Student: The target is a DUF1697 domain-containing protein from Actinomycetota, with the sequence: MTTRIAFLRAVNVGKRRVTSDQLRAVCEDLGYADVGTYINSGNAHFETTGSRASIEQAMGEALEKELGFECTTFVRTLTELKKALSAKPFDVADGDTYFITFLKDPPTAAQKSALEGLSGDIDTLVVLGRDVHWRMHGTSMESALTKRHWEKILGPLSSTSRNTTMLTKLAARLG

The starting minibinder is: MKKISLKSLKKIKKEIKEDAKENGGKDYFYMSIEVVEEYSDMLMKFMSEKEARKFLRKVIFGK

Predicted starting complex, target first:
Amino acid sequence: MTTRIAFLRAVNVGKRRVTSDQLRAVCEDLGYADVGTYINSGNAHFETTGSRASIEQAMGEALEKELGFECTTFVRTLTELKKALSAKPFDVADGDTYFITFLKDPPTAAQKSALEGLSGDIDTLVVLGRDVHWRMHGTSMESALTKRHWEKILGPLSSTSRNTTMLTKLAARLG
Amino acid sequence: MKKISLKSLKKIKKEIKEDAKENGGKDYFYMSIEVVEEYSDMLMKFMSEKEARKFLRKVIFGK
């Protein structure tokens, strides 16, 4: 049994609603232990066995059944999350924003080159394994990159992003 | 592109603020870029991408 974090794509905005109680219940019904949730942007944590891919598939199916809409899920172990947070492939100044974008699949070499090629004056992208490290000068609203840029390279529903400030607090909480 | 009423913009602004309030204030919008992108997509049914980003920057960040 290892600690896992599940990140749900694009929930709790508009009509795509999931409560903490619903998310907890879905995880518990799947047989996961020590279930908790963190912040309302769709983050669950639990103890379980099994592969990342099997957990992602089981959660995506169970969430879609419960919620009535597609709910793509991205899973990391706590160890993987801590390793990603420690990588720090660039300097982050005061006023910068730093996201990790979790990918469903490891990118191909062509996808990695295309993603890193989106880097410019404001945005810097570095692909490390299954994750994209994304620094931007200013807030997310200063970024030149939109959903369309990501989807052109990766296709729809292939990633979800979280602020590293939030991820650092979550990792510290989970110990 | 549909013309948007002031009433509809006021409703959207209220919804964004209520979502933030329910989810920990404006820190919610720093937590996941997809939330910001989903609101942008909704606004772009009625305005340009540039206008949508300007609206969201003002509503979320006060700038």

Tutor: Every structure and outcome here is a computed prediction rather than a measurement.

Student: With M44E, would the binder hold the target more firmly?

Tutor: No, it is predicted to hold about as firmly as before. Position 44 lies in the binder's third helix. Neither version settles into a reliable pose, so there are no contacts to compare, and the start remains the running best.

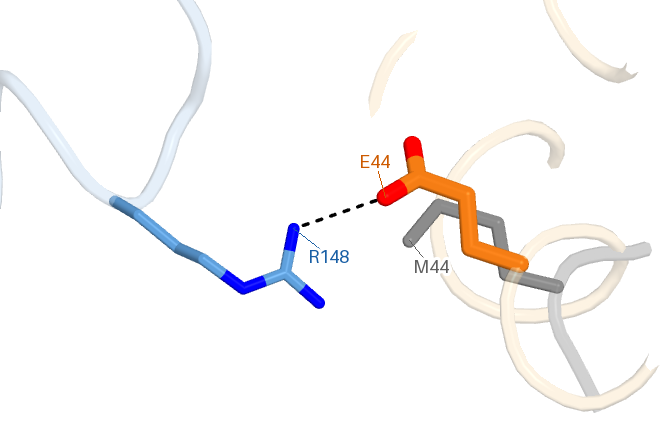
M44E near target R148, with the old side chain in gray, the new one in orange and target residues in blue. The close-ups each come from a single predicted structure, whose polar contacts are dashed; the text goes by what most predictions agree on, which may be fewer bonds.

Student: After Y28F, does it bind more or less avidly?

Tutor: Apparently neither; predicted binding is unchanged. Without its hydroxyl, this ring in the binder's second helix only grazes target V11, N12, N40 and S41. The mutation is not kept.

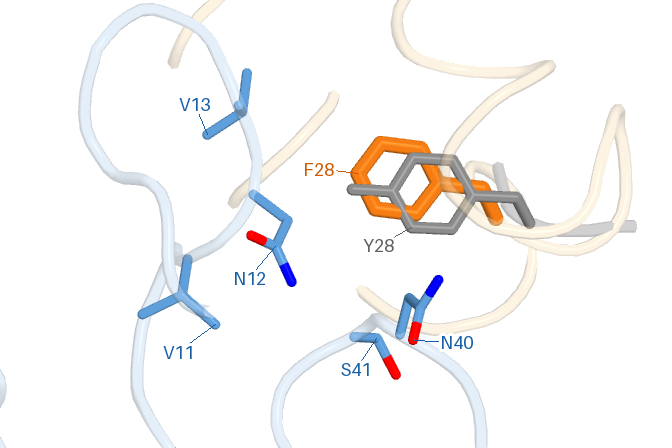
Y28F with target V11, N12, V13, N40 and S41.

Student: Does E15K impair binding?

Tutor: No, modelled binding stays as it is. The lysine, in the binder's first helix, sits near target R17. Like charges repel, so it offers no obvious benefit, and E15 stays.

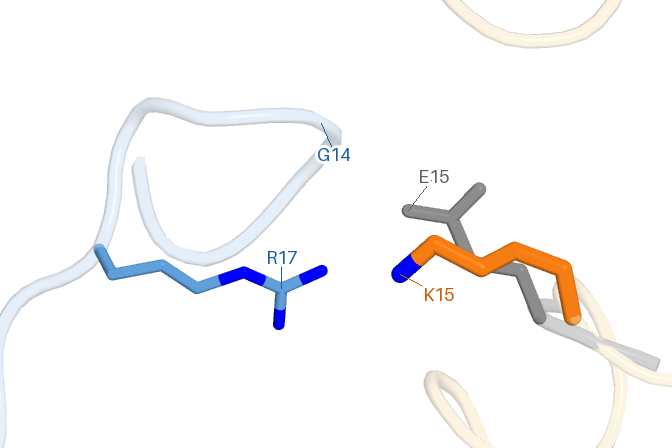
E15K with target G14 and R17.

Student: How does M31L+S32T+E34M+R53G change binding?

Tutor: It erodes predicted binding. These mutations span the binder's second helix, the following loop, and the third and fourth helices. With no dependable pose before or after, contacts cannot explain the loss or single out a mutation. The candidate is dropped.

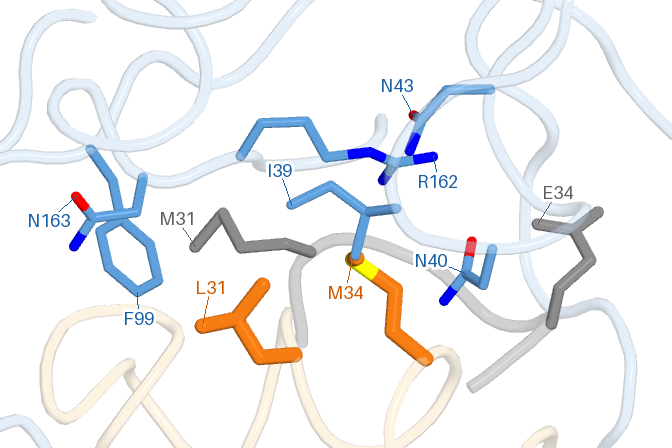
E34M and M31L with target I39, N40, N43, F99, R162 and N163, the old binder laid onto the new pose.

Student: Would Y28G give a firmer hold?

Tutor: No, the expected hold is about the same. Glycine removes the ring altogether and makes no lasting contact with the target. Since phenylalanine also changes little, this side chain seems unimportant in the starting design, which remains the running best.

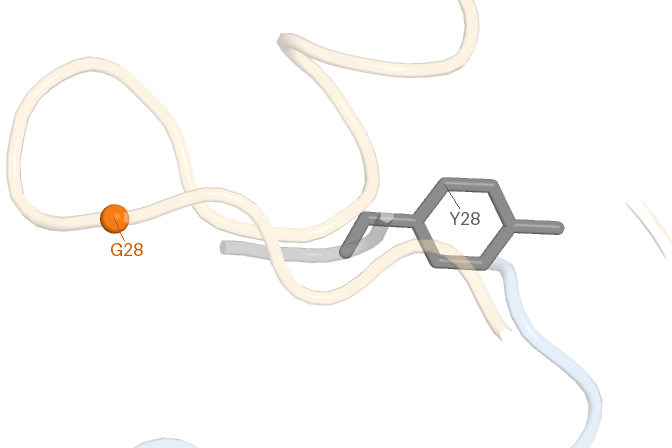
Y28G, with the old binder laid onto the new pose and no target residue close enough to draw.

Student: Is binding more or less avid after E15Y?

Tutor: Neither, according to the prediction. The tyrosine brushes target G14 and R17, probably too lightly to anchor the binder. It is not adopted.

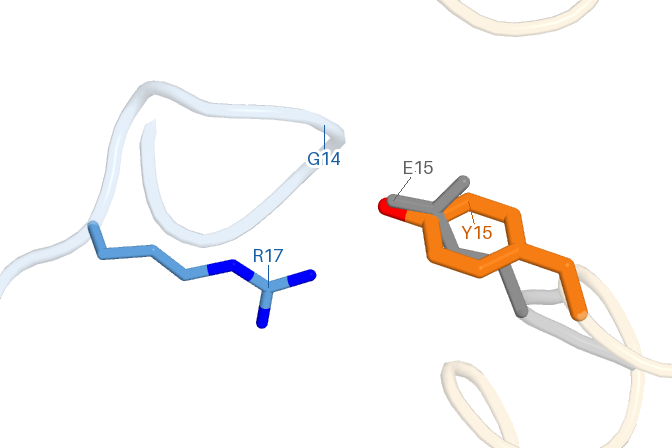
E15Y with target G14 and R17.

Student: Does E37L harm binding?

Tutor: No, it improves predicted binding. Where the glutamate had no reliable placement, the leucine in the binder's third helix rests against target T146. Threonine's methyl group suits a nonpolar neighbor, and leucine avoids the cost of drawing a charge out of water, which may explain the gain. This becomes the running best.

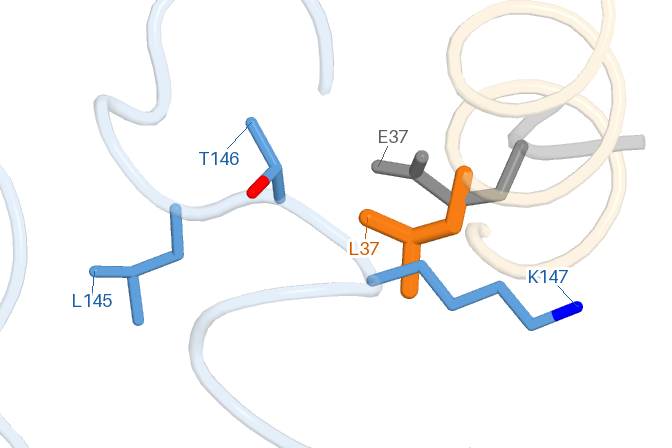
E37L with target L145, T146 and K147.

Student: What does adding E18R do?

Tutor: It boosts predicted binding greatly. E18, in the binder's first helix, had no steady partner, whereas the arginine donates a hydrogen bond to the backbone of target G14. Binder D19 and N23 also gain backbone partners in that loop, G14 and N12, and D19 packs against target V13.

Securing the loop apparently outweighs the positive charge of target R17 nearby and the loss of some contacts, including binder D41's salt bridge to target K147. The running best now carries E37L+E18R.

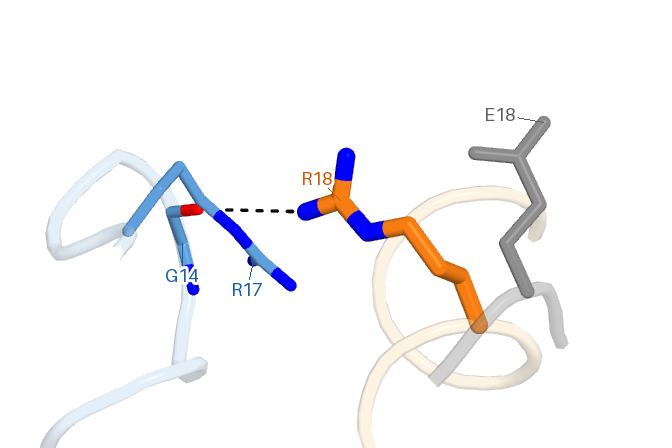
E18R with target G14 and R17.

Student: Would R18H+E22L+S32R+R53E make the binder hold more firmly?

Tutor: No, far less firmly in the prediction, with no reliable pose left. Binder R18 bonded to target G14, E22 formed a salt bridge with target R17, and S32 lay against target R162. In the fourth helix, R53 bonded to the backbone of target S143 and L145.

Histidine is shorter than arginine, leucine cannot form a salt bridge, R32 could repel R162, and glutamate cannot donate hydrogen bonds to backbone carbonyls. Any of these might matter, and none is kept.

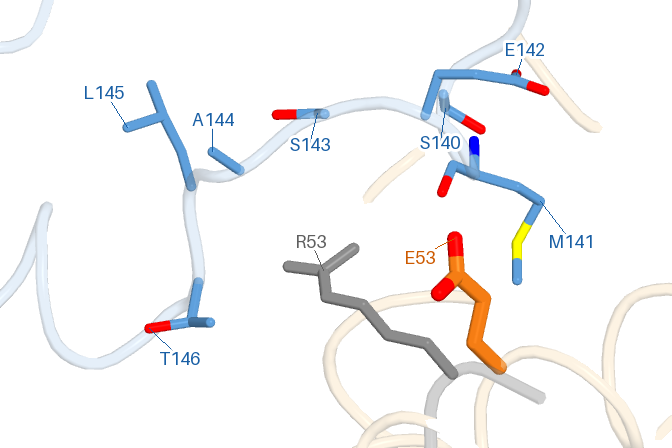
R53E with the target stretch from S140 to T146.

Student: After Y39R, is binding more or less avid?

Tutor: Less avid, the prediction suggests. Y39, in the binder's third helix, packs against target V13 and hydrogen-bonds to the G14 backbone. Arginine keeps the packing but loses the bond. The rigid ring probably presents its hydroxyl better than a flexible side chain can present a donor, so tyrosine stays.

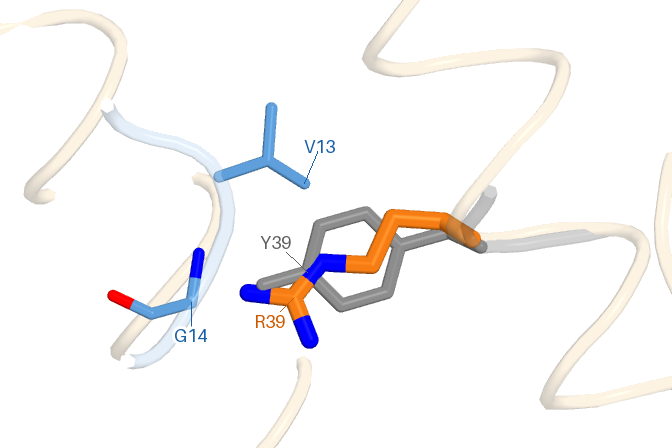
Y39R with target V13 and G14.

Student: Does V35Y impair binding?

Tutor: Yes, modelled binding is impaired. V35, in the same helix, only skims target V13, while tyrosine packs against it and bonds to the backbone of target V11. Binder Y28 and Y30 gain contacts too. However, binder M31 loses its hold on target I39 and N163, and binder E38 leaves V13. The larger ring seems to shift the binder at a net cost, so valine stays.

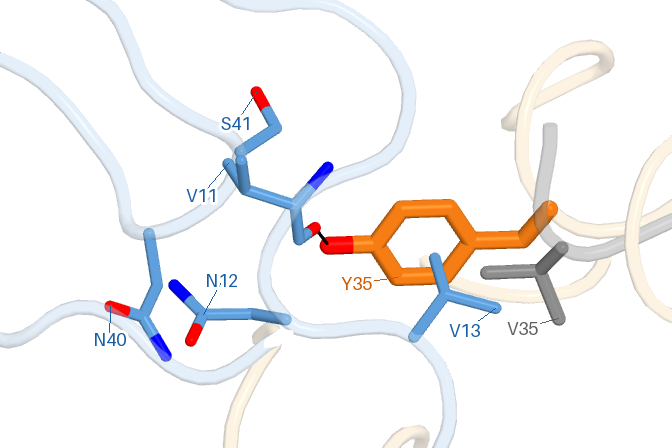
V35Y with target V11, N12, V13, N40 and S41.

Student: How does D19T+D27E+E34M+V35H affect binding?

Tutor: It erodes predicted binding severely, and the pose becomes uncertain. Binder D19 contacted target V13 and G14 and formed a salt bridge with R17. E34, in the third helix, hydrogen-bonded to target T160 and the A10 backbone. Threonine lacks the charge, methionine is poor at such bonds, and histidine again adds bulk at 35. D27 had no steady partner. The blame cannot be divided, and the candidate is dropped.

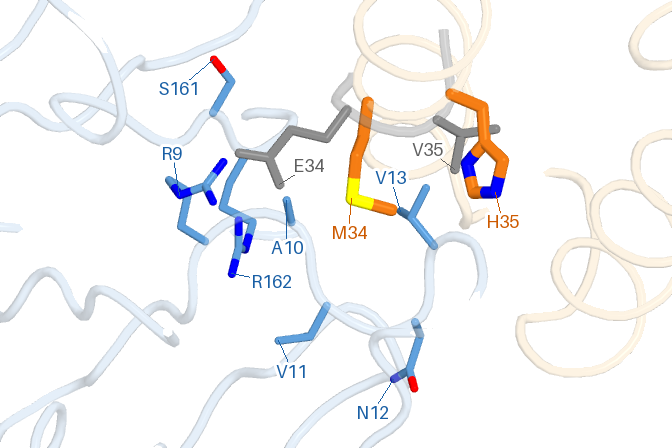
E34M and V35H with target R9 to V13, S161 and R162.

Student: Would the hold be firmer with M31K?

Tutor: No, it is predicted to be far weaker, with no trustworthy pose. M31, in the binder's second helix, nestles against target I39 and M166, while its backbone bonds to that of N163. Lysine is about as long, but probably brings a charge into a spot that prefers a nonpolar side chain. Methionine stays.

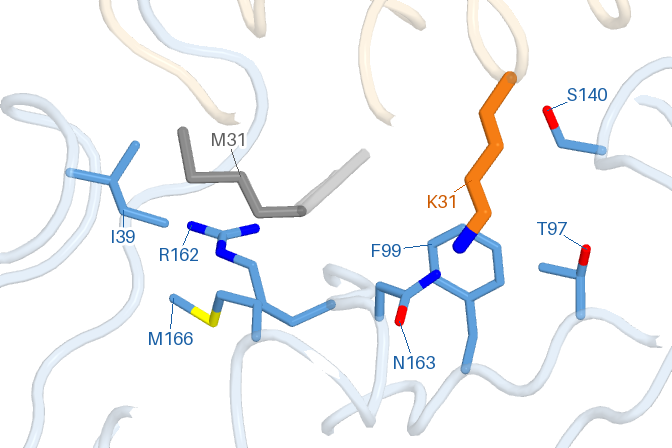
M31K laid onto the earlier pose, with target I39, T97, F99, S140, R162, N163 and M166.

Student: After F29L+E34Q+Y39F+R53E, does it bind more or less avidly?

Tutor: Much less avidly in the model, again without a settled pose. Binder F29 had no lasting contact, but the others all made hydrogen bonds. Y39F removes the hydroxyl that reached target G14, E34Q neutralizes the group facing target A10 and T160, and R53E reverses the charge beside target S143 and L145. No mutation is isolated here, and none is carried forward.

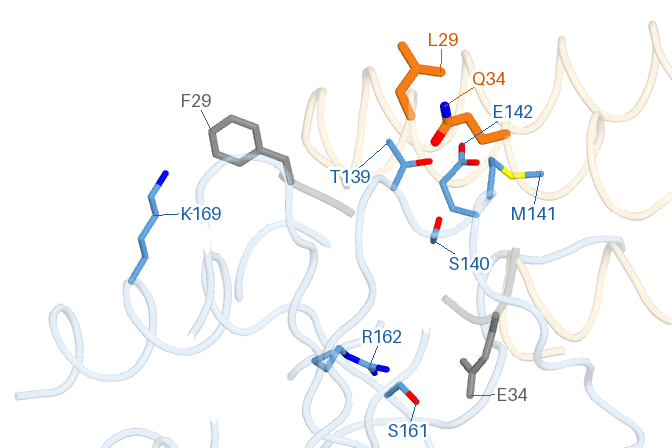
E34Q and F29L laid onto the earlier pose, with target T139 to E142, S161, R162 and K169.

Student: Does E15Y+Y30L+S32N+M44E impair binding?

Tutor: No, predicted binding improves. Binder position 15, previously without a steady partner, now lays its ring against target G14 and K15. In the second helix, Y30 made only glancing contacts, whereas L30 packs against target T139 and hydrogen-bonds through its backbone to S140. N32 gives up serine's contact with target R162 and just brushes F99 and S140. E44 forms a salt bridge with target R148, which methionine could not.

Elsewhere, binder I33 gains target M136 and E34 gains the S161 backbone, while binder D19 and N23 lose contacts along target N12 to G14. E15Y and M44E each changed little in the start, so they may need an already seated binder, or the gain may come from the other two. All four join the running best.

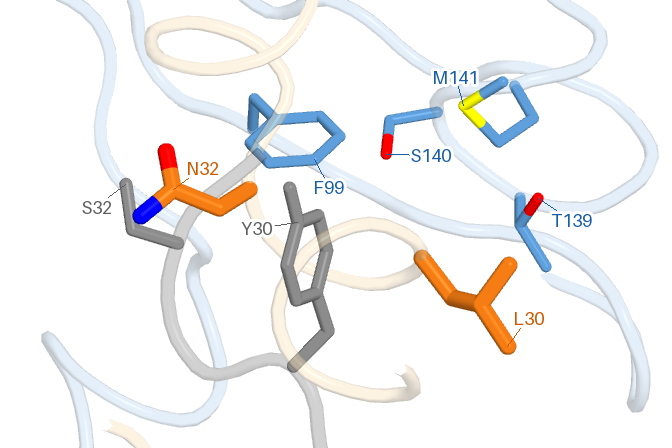
Y30L and S32N with target F99, T139, S140 and M141, the old binder laid onto the new pose.

Student: What does M31N do to binding?

Tutor: It erodes predicted binding. The backbone hydrogen bond from M31 to target N163 disappears, and asparagine only grazes target F99, S140 and N163. Binder I33 loses target M136 and E34 loses S161, although contacts form near target N12, G14 and N40. As with lysine, a polar side chain here seems to unsettle its surroundings. M31 stays.

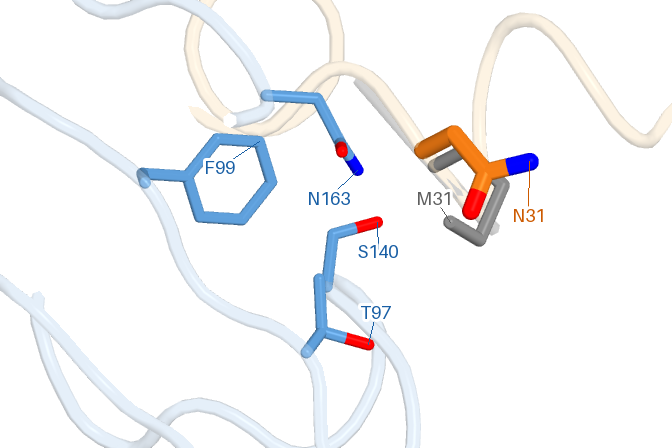
M31N with target T97, F99, S140 and N163.

Student: Would F46Y tighten the hold?

Tutor: No, the computed hold is about as firm as before. Neither ring, late in the binder's third helix, steadily touches the target, so the added hydroxyl has no partner there. Binder M42 picks up target V13 without evident benefit, and the running best is unchanged.

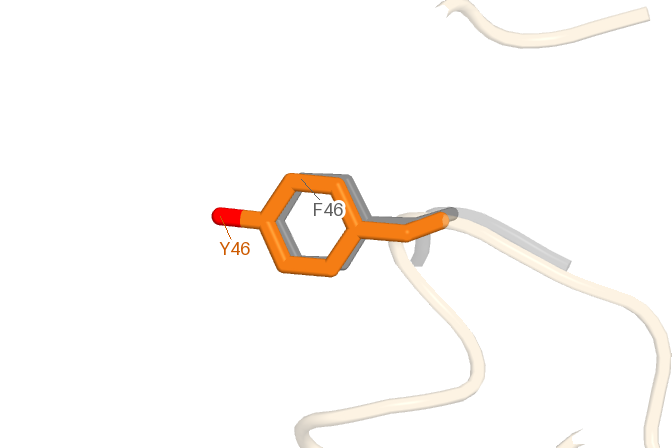
F46Y, with no target residue close enough to draw.

Student: After M47I, is binding more or less avid?

Tutor: Far less avid, as predicted. Neither residue, in the loop after the binder's third helix, makes a lasting target contact, so direct contacts do not explain this. Elsewhere, binder R18 loses its bond to target G14 and Y15 leaves target K15, while new contacts appear at target N12, G14 and M141. Branched isoleucine may alter the binder's own packing, but that is conjecture. It is not kept.

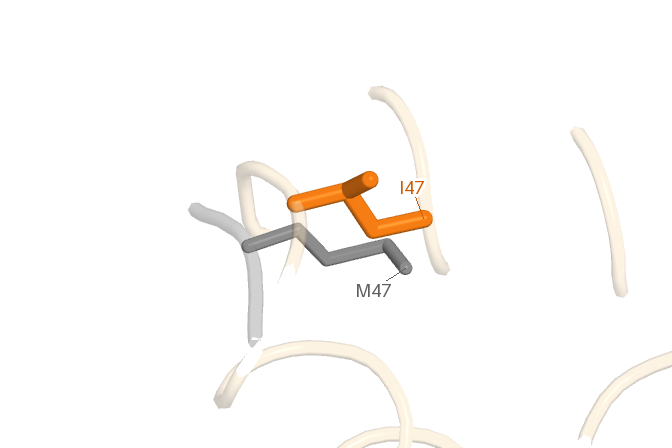
M47I, with no target residue close enough to draw.

Student: Which design is best overall?

Tutor: The one carrying E15Y+E18R+Y30L+S32N+E37L+M44E, which has a confidently modelled interface and is predicted to bind far better than the start. Its sequence is: MKKISLKSLKKIKKYIKRDAKENGGKDYFLMNIEVVLEYSDMLEKFMSEKEARKFLRKVIFGK

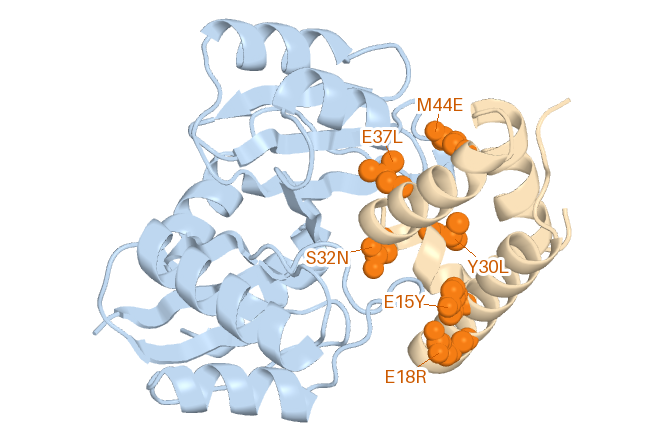
The final complex, with the target in pale blue, the binder in pale orange and side chains that differ from the start as orange spheres.

Student: What does this target want from a binder?

Tutor: The predictions favor hydrogen bonds to its exposed loop backbone, supported by nonpolar packing. Binder R18 and Y39 both reach target G14, and Y15 lies alongside. Across the site, the backbones of binder F29 and L30 engage target S140, while R53 and R57 bond to the backbone at target M141, S143 and L145.

They also favor nonpolar side chains in the middle: binder M31 beside target N163, I33 against target F99, W134 and M136, a compact V35 against V13, V36 against M141, and L37 against W134 and T146. Acidic binder residues meet the target's positive charges: D19 and E22 pair with R17, E34 with R162, E38 with R9 and K147, D41 with K147, and E44 with R148.

Single mutations give the clearest support for R18, M31, V35, L37 and Y39; the other interface roles rest on modelled contacts or grouped mutations. The predictions disfavor polar or charged residues at 31, a large ring at 35, arginine at 39, and removing several polar contacts at once. They also disfavor isoleucine at 47, even though that position has no steady contact with the target.